Q: The target is a DUF2325 domain-containing protein from Bacillota, possibly just one domain of it.

Target sequence: MSSILIVGGDRLGVIPEKLRAFGYTKVNHISGRKTKMVKKQIPYETNSILILTDYVNHNMLYSIKKQAANQKIPVYFAKRSWAYIEQSLKA

Starting nanobody, numbered sequentially: QVQLQESGGGLVQAGGSLRLSCAASGSTSSIIRIGWYRQAPGKQRELVAVIIARAINYADSVKGRFTISRDNAKNTVYLQMDSLRPEDTAVYYCNAKASGSGIDEYWGQGTQVTVSS

Structure prediction before any mutation:
Amino acid sequence: MSSILIVGGDRLGVIPEKLRAFGYTKVNHISGRKTKMVKKQIPYETNSILILTDYVNHNMLYSIKKQAANQKIPVYFAKRSWAYIEQSLKA
Amino acid sequence: QVQLQESGGGLVQAGGSLRLSCAASGSTSSIIRIGWYRQAPGKQRELVAVIIARAINYADSVKGRFTISRDNAKNTVYLQMDSLRPEDTAVYYCNAKASGSGIDEYWGQGTQVTVSS
């Protein structure tokens, strides 16, 4: 299972659809604007994390990066558009 | 616009090892997903191992025995197969998904792996 967690942004548009087309079988999202989500745990089976640098809560970003490092989950940073996301994901 | 060329298949005794190679050419910078599928006679094609961006996933049946890796300088993806079993006998296919105007999928021709007891 290839699960990706998107952190940040409000509206994702076509981003989840495009990620699923590349084989991410599960796409989860934590909005960067909801301050009560600061202590949110990364879903258990997360394989990748995409951080949308637009409008992201600083404390949430710090928490997610720390959790990803502890679990050795790759983290990608991009502005909220498919062009930037694609550039970040390219192998 | 992406061509995949497989090599390294063959006949090997159980417990042995093989390394498959998949050389990618063409618009390789557009590849986001690349990996290996296999198909045994009378069975559906199944995922073996895949790299999506920087994340790797394996089928449960091969975890601990197979290792996928890549050499970006050579645009080549490898499948190191250790502790081979007769049930690993199959045609192994390289597969890639690349970005373009949509998402394009490419397959290699396949290479036979036969594991004798």

A: Every structure and effect described here comes from computational prediction rather than measurement.

Q: In the nanobody's CDR3, K97 lies against the target's F22 and hydrogen-bonds to the backbone of its A21. What does K97→I do?

A: It is predicted to destabilize the complex severely, leaving no reliable binding mode. Isoleucine probably cannot replace lysine's combination of a long, flexible stem and a charged tip. The starting design remains the running best.

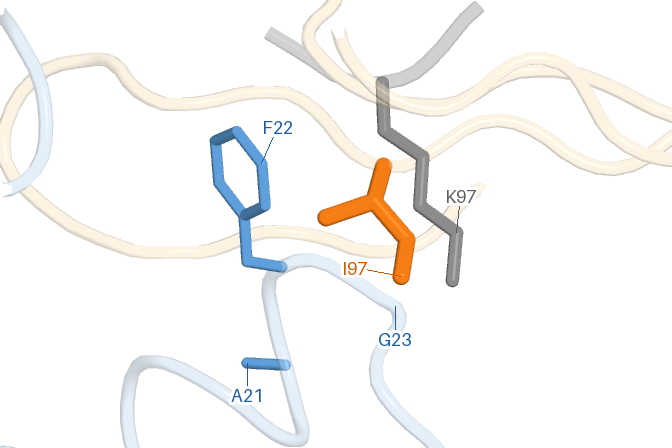
K97→I beside target A21, F22 and G23, with the old side chain gray, the new one orange and target residues blue. Dashes in these pictures mark polar contacts in a single prediction; the description keeps to bonds found in a majority of the models.

Q: What about N57→H + I103→L? N57, in CDR2, hydrogen-bonds to target S2, while I103, in CDR3, rests on target A21 and F22.

A: The modelled interface deteriorates sharply, and the nanobody's placement becomes uncertain. Histidine may crowd S2, or leucine may fit the helix poorly; this variant cannot separate the two.

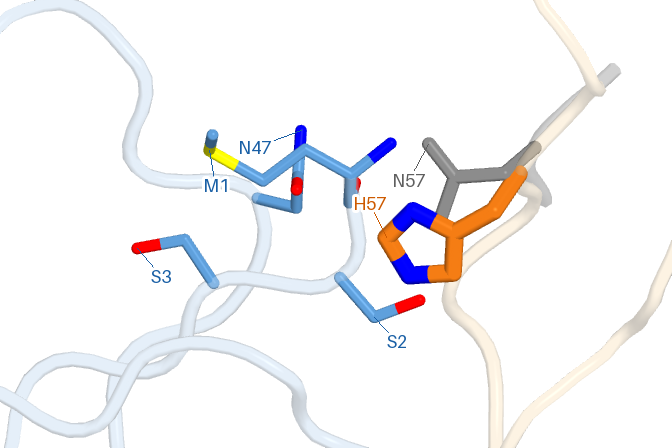
N57→H near target M1, S2 and N47.

Q: In CDR2, I52 covers target G23 and Y24. R54 touches target P74 and Y76, hydrogen-bonds to the V75 backbone, and bonds to Y76 through its own backbone. How does I52→W + R54→W fare?

A: A large destabilization is predicted, with no dependable docking. Two tryptophans may be too bulky here, and arginine's polar tip is gone too.

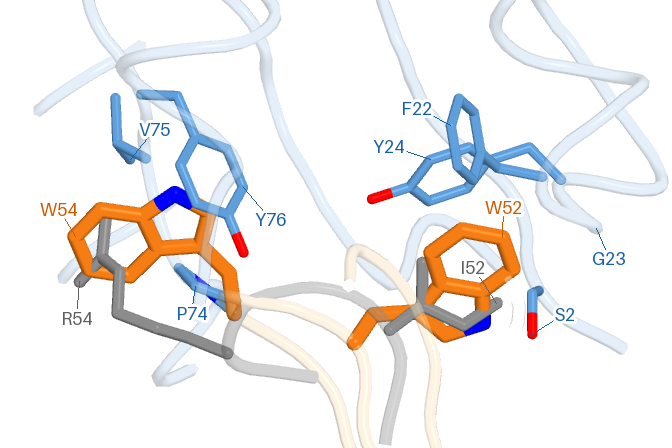
I52→W + R54→W overlaid on the earlier pose, near target G23, Y24, P74 and Y76.

Q: And I52→L + I103→L, at the positions over target G23 and Y24 and target A21 and F22?

A: The modelled interface deteriorates badly, without a trustworthy arrangement. These swaps change shape while preserving size. Suspicion falls on I103→L, shared with an earlier destabilized variant, though it has not been isolated.

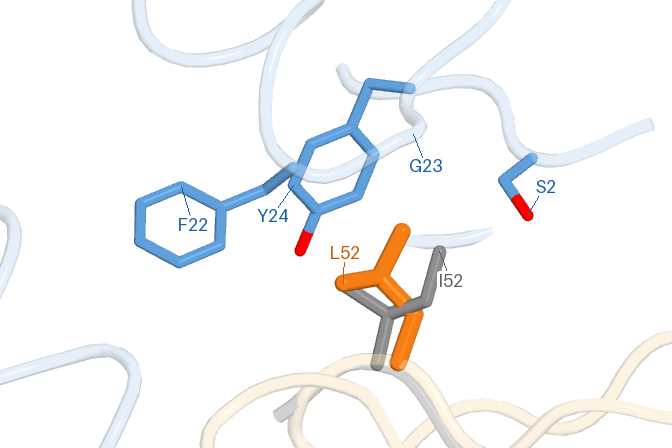
I52→L beside target F22, G23 and Y24.

Q: In CDR1, I32 sits against target F22 and K90, and R33 only grazes target F22 and G23. What comes of I32→L + R33→V?

A: The pair is predicted to destabilize the complex greatly, and no clear pose emerges. I32 has the closer contacts, so its altered branching is a plausible cause, but valine could contribute.

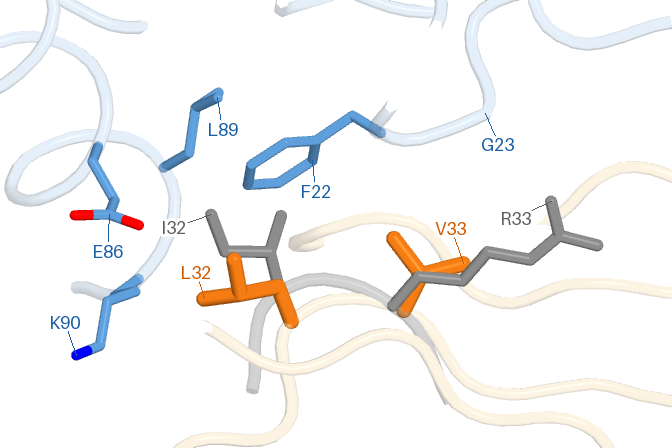
I32→L + R33→V near target F22, G23, L89 and K90.

Q: Suppose the same R33, at the fringe of target F22 and G23, changes along with I52, over target G23 and Y24: R33→K + I52→L?

A: The modelled interface improves, and both swaps enter the running best. L52 reaches F22 as well as G23 and Y24, while K33 just brushes F22. Elsewhere, I32 gains target L89, and the nanobody's S99 trades its hydrogen bond to target E86 for one to K90. Broader hydrophobic contact may explain the gain, though neither swap can claim it alone.

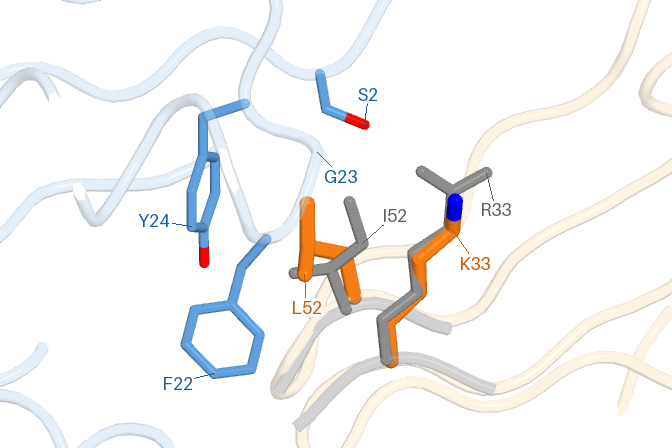
R33→K + I52→L beside target F22, G23 and Y24.

Q: L52 now spans target F22, G23 and Y24, and K97 still meets target A21 and F22. What happens with L52→N + K97→F?

A: The complex is predicted to be far less stable, with no settled orientation. Asparagine puts a polar amide on a hydrophobic contact, and phenylalanine removes lysine's charge and flexibility. Either could be responsible.

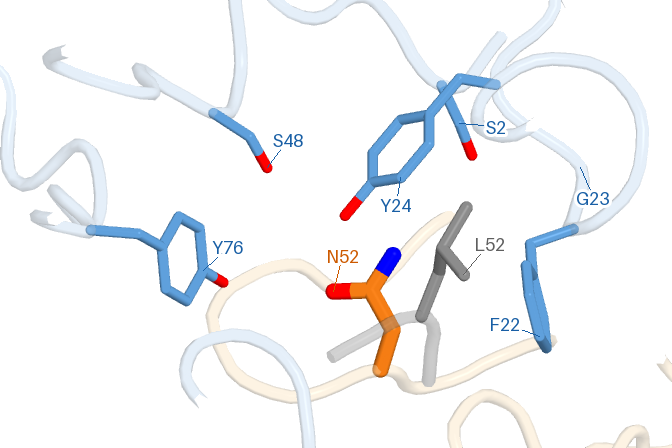
L52→N overlaid on the earlier pose, near target F22, G23 and Y24.

Q: What does K97→A do by itself, where lysine contacts target F22 and the A21 backbone?

A: The modelled interface again deteriorates steeply, and the docking is unreliable. With both isoleucine and alanine faring poorly, excess bulk is an unlikely explanation. Lysine's reach or charge seems to matter.

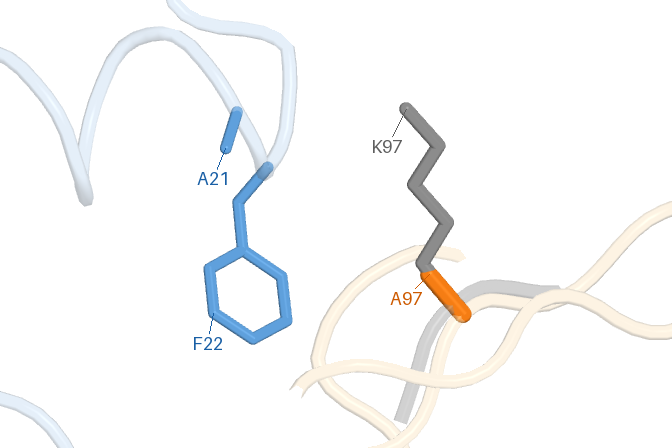
K97→A overlaid on the earlier pose, beside target A21 and F22.

Q: I32 nestles among target F22, L89 and K90. How about I32→M?

A: That swap is predicted to destabilize the complex markedly. Methionine keeps those neighbors and adds target E86, so the contacts alone do not explain the loss. The site may prefer isoleucine's compact, less flexible shape.

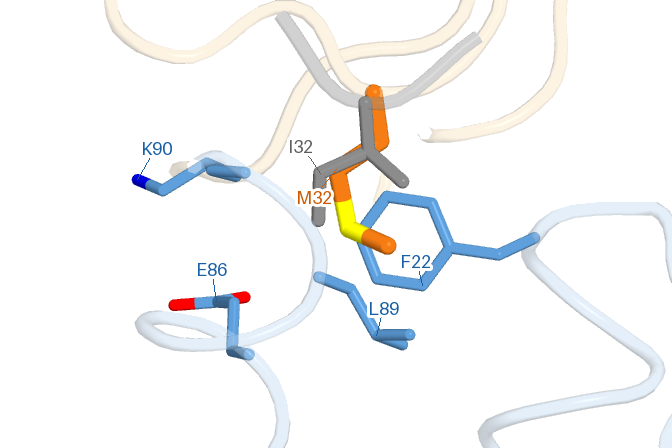
I32→M among target F22, E86, L89 and K90.

Q: R54 leans on target Y76 and hydrogen-bonds to both it and the V75 backbone. What is the effect of R54→M?

A: The modelled interface deteriorates. Methionine lies against target P74 and Y76 and keeps the bond from its own backbone to Y76, but loses the one to V75. It seems to mimic arginine's stem while lacking a tip that can donate hydrogen bonds.

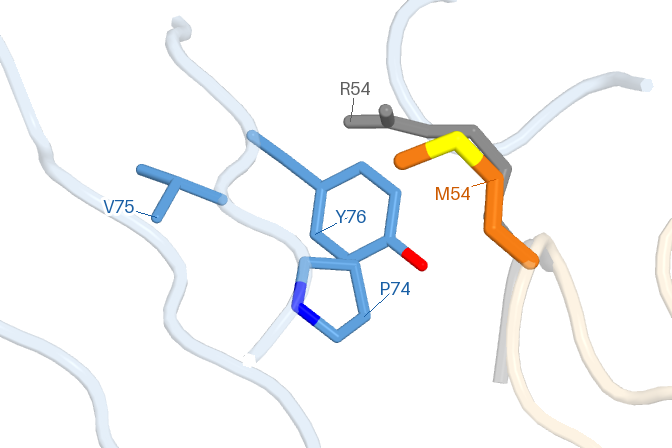
R54→M beside target P74, V75 and Y76.

Q: In the running best, N57 hydrogen-bonds to target S2 and N47. What follows from N57→S?

A: It is predicted to stabilize the complex and is carried forward. Serine keeps both partners and adds a bond to the backbone of target M1, while the nanobody's A55 settles against N47. A shorter polar side chain probably lets CDR2 sit closer.

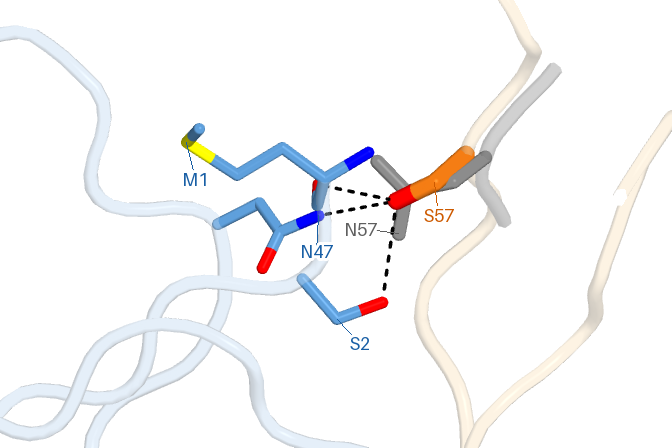
N57→S near target M1, S2 and N47.

Q: S30, in CDR1, skims target K90, and R54 engages target P74, V75 and Y76. What about S30→R + R54→Y?

A: The modelled interface deteriorates drastically, leaving no credible pose. The new arginine could repel K90, and tyrosine may be unable to reproduce R54's hydrogen bonding. Their shares are unknown.

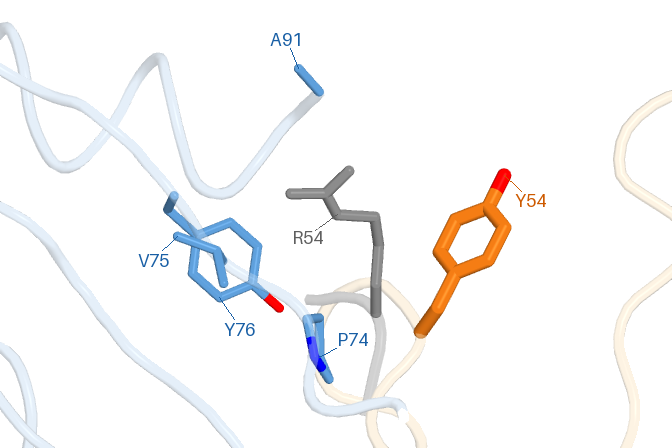
R54→Y overlaid on the earlier pose, near target P74, V75, Y76 and A91.

Q: K33 hardly reaches target F22, while I103 rests on target A21 and F22. How does K33→F + I103→V turn out?

A: Together they are predicted to stabilize the complex, and both join the running best. F33 lies against target G23, and V103 retains A21 and F22. R54 gains a hydrogen bond to the backbone of target S88, while K97 loses its bond to A21, so that bond alone cannot explain lysine's value. A flat ring may suit glycine's exposed backbone, and valine preserves isoleucine's branching near the main chain, but neither effect is isolated.

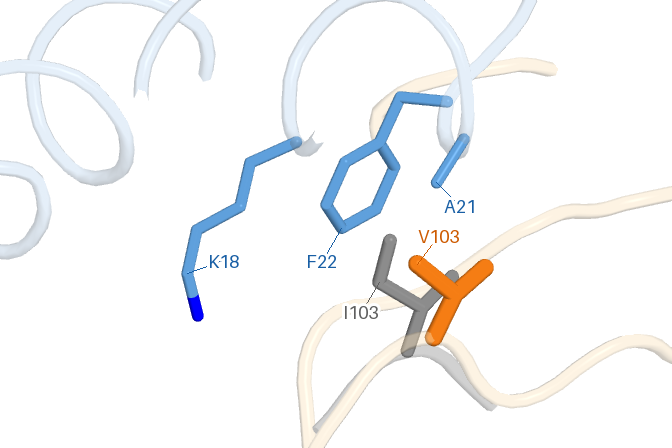
I103→V beside target K18, A21 and F22.

Q: S29, in CDR1, has only glancing contact with target K90, as does A98, in CDR3, with target F22. What does S29→P + A98→V do?

A: The modelled interface deteriorates. P29 makes no lasting target contact, and V98 stays marginal to F22. R54 shifts toward target P74 and the V75 backbone, giving up S88. The swaps may act indirectly, by reshaping the loops.

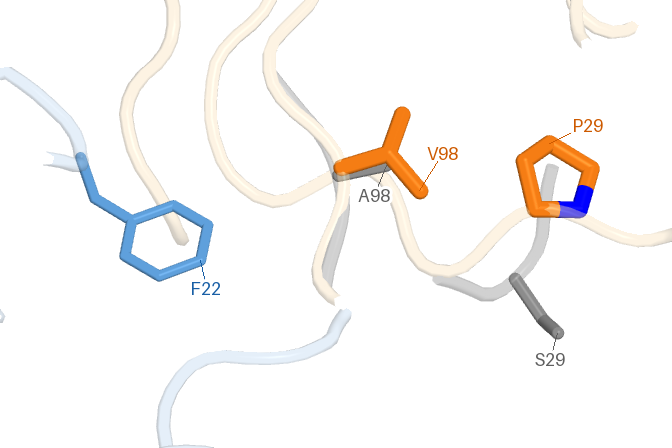
S29→P + A98→V, with target F22.

Q: I32 contacts target F22, L89 and K90, and S99, in CDR3, touches target E86 and hydrogen-bonds to K90. And I32→L + S99→Y?

A: A major destabilization is predicted. L32 keeps F22 and L89 but loses K90. Y99 lies against F22, E86 and K90, retaining the hydrogen bond. R54 again trades target S88 for P74 and V75, and S57 rests on target M1. Leucine may fit poorly, or tyrosine may crowd the site and shift the nanobody.

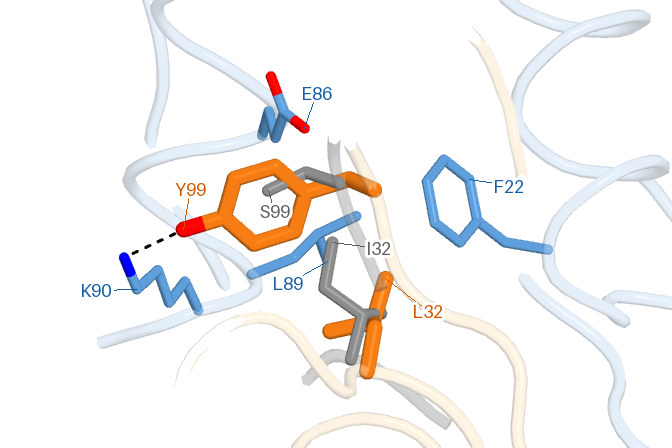
I32→L + S99→Y among target F22, E86, L89 and K90.

Q: Back at S29 and A98, on the edges of target K90 and F22 respectively, what about S29→E + A98→L?

A: This variant is predicted to destabilize the complex. Both new side chains remain peripheral, and glutamate forms no salt bridge with K90. L52 regains contact with target F22, and the backbone of the nanobody's G100 bonds to target E86, so the contacts leave the decline unexplained.

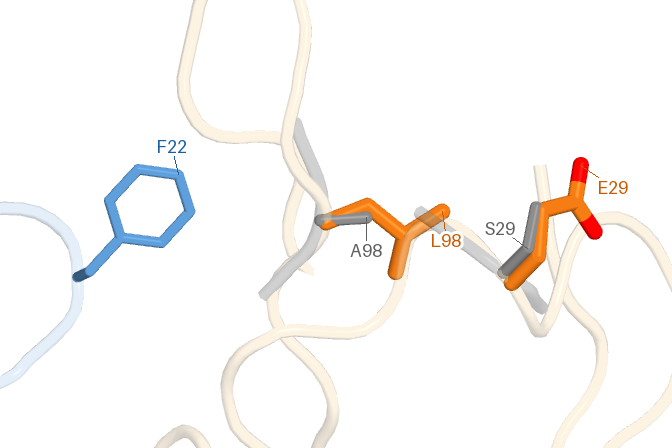
S29→E + A98→L, with target F22.

Q: What does S99→T do, where serine touches target E86 and bonds to K90?

A: The modelled interface is essentially unchanged, and the running best keeps serine. Threonine preserves the hydrogen bond and lies against target F22, E86 and K90. Its hydroxyl apparently does the same job, with little benefit from the extra methyl.

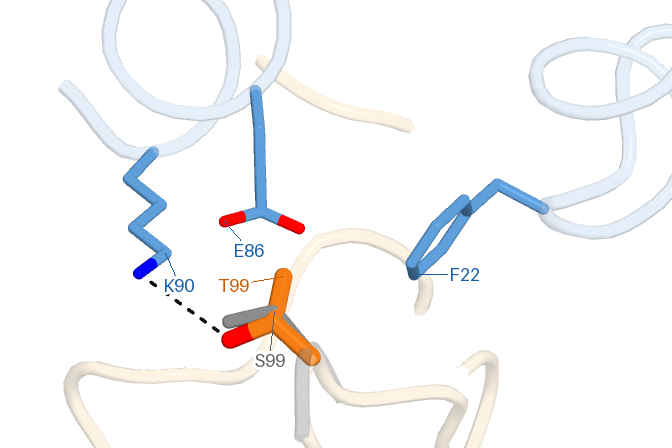
S99→T beside target F22, E86 and K90.

Q: In CDR2, A55 sits against target N47, and Y58 just brushes target M1. How does A55→L + Y58→F fare?

A: The modelled interface deteriorates heavily. L55 contacts target S2 and N47, F58 has no consistent target contact, and R54 exchanges its bond to target S88 for one to V75. Leucine may be too large for this polar corner, though losing tyrosine's hydroxyl could also matter.

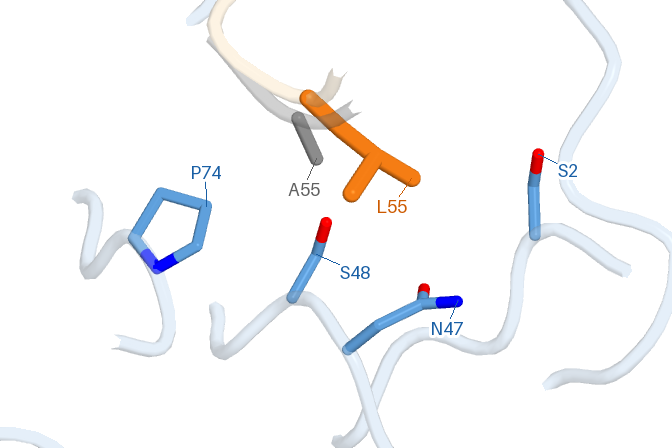
A55→L near target S2, N47, S48 and P74.

Q: Which design is best overall?

A: The one carrying R33→F + I52→L + N57→S + I103→V. It is predicted to form a far more stable complex than the starting nanobody, with a confidently modelled interface.

Its sequence: QVQLQESGGGLVQAGGSLRLSCAASGSTSSIIFIGWYRQAPGKQRELVAVILARAISYADSVKGRFTISRDNAKNTVYLQMDSLRPEDTAVYYCNAKASGSGVDEYWGQGTQVTVSS

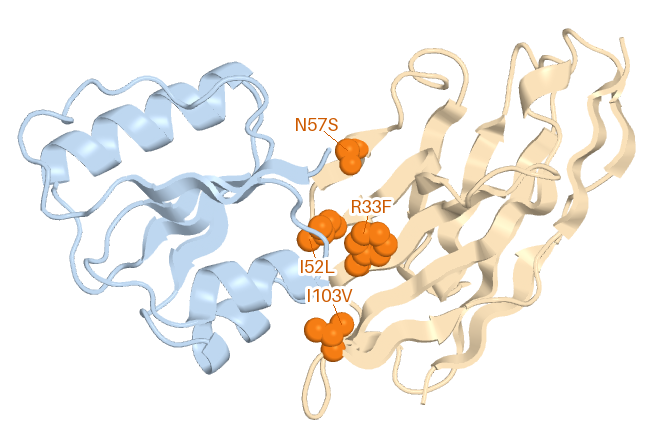
The whole final complex, with the target pale blue, the nanobody pale orange and side chains that differ from the start as orange spheres.

Q: What does this target want from a binder?

A: The predictions favor hydrophobic cover for the target's A21 to Y24 stretch. On the nanobody, that means isoleucine at 32, which also reaches target L89 and K90, phenylalanine at 33, leucine at 52 and valine at 103, although those last three arrived in paired swaps. Lysine is favored at 97, against target F22.

Around that core, the predictions favor arginine at 54, lying on target Y76 and bonding to the backbone of target S88 and A91. Small residues complete the fit: A53 against target Y76 and L89, A55 against target N47, serine at 57 bonding to target S2, and serine or threonine at 99 bonding to target K90.

They argue against replacing K97 or R54 with hydrophobic residues, and against methionine at 32. Less certainly, since the swaps came in pairs, they disfavor leucine at 32 or 103, tryptophan or asparagine at 52, and added bulk at 55, 57, 98 or 99. Touching more of the target is not enough; side chain shape and well-placed polar groups appear to matter more.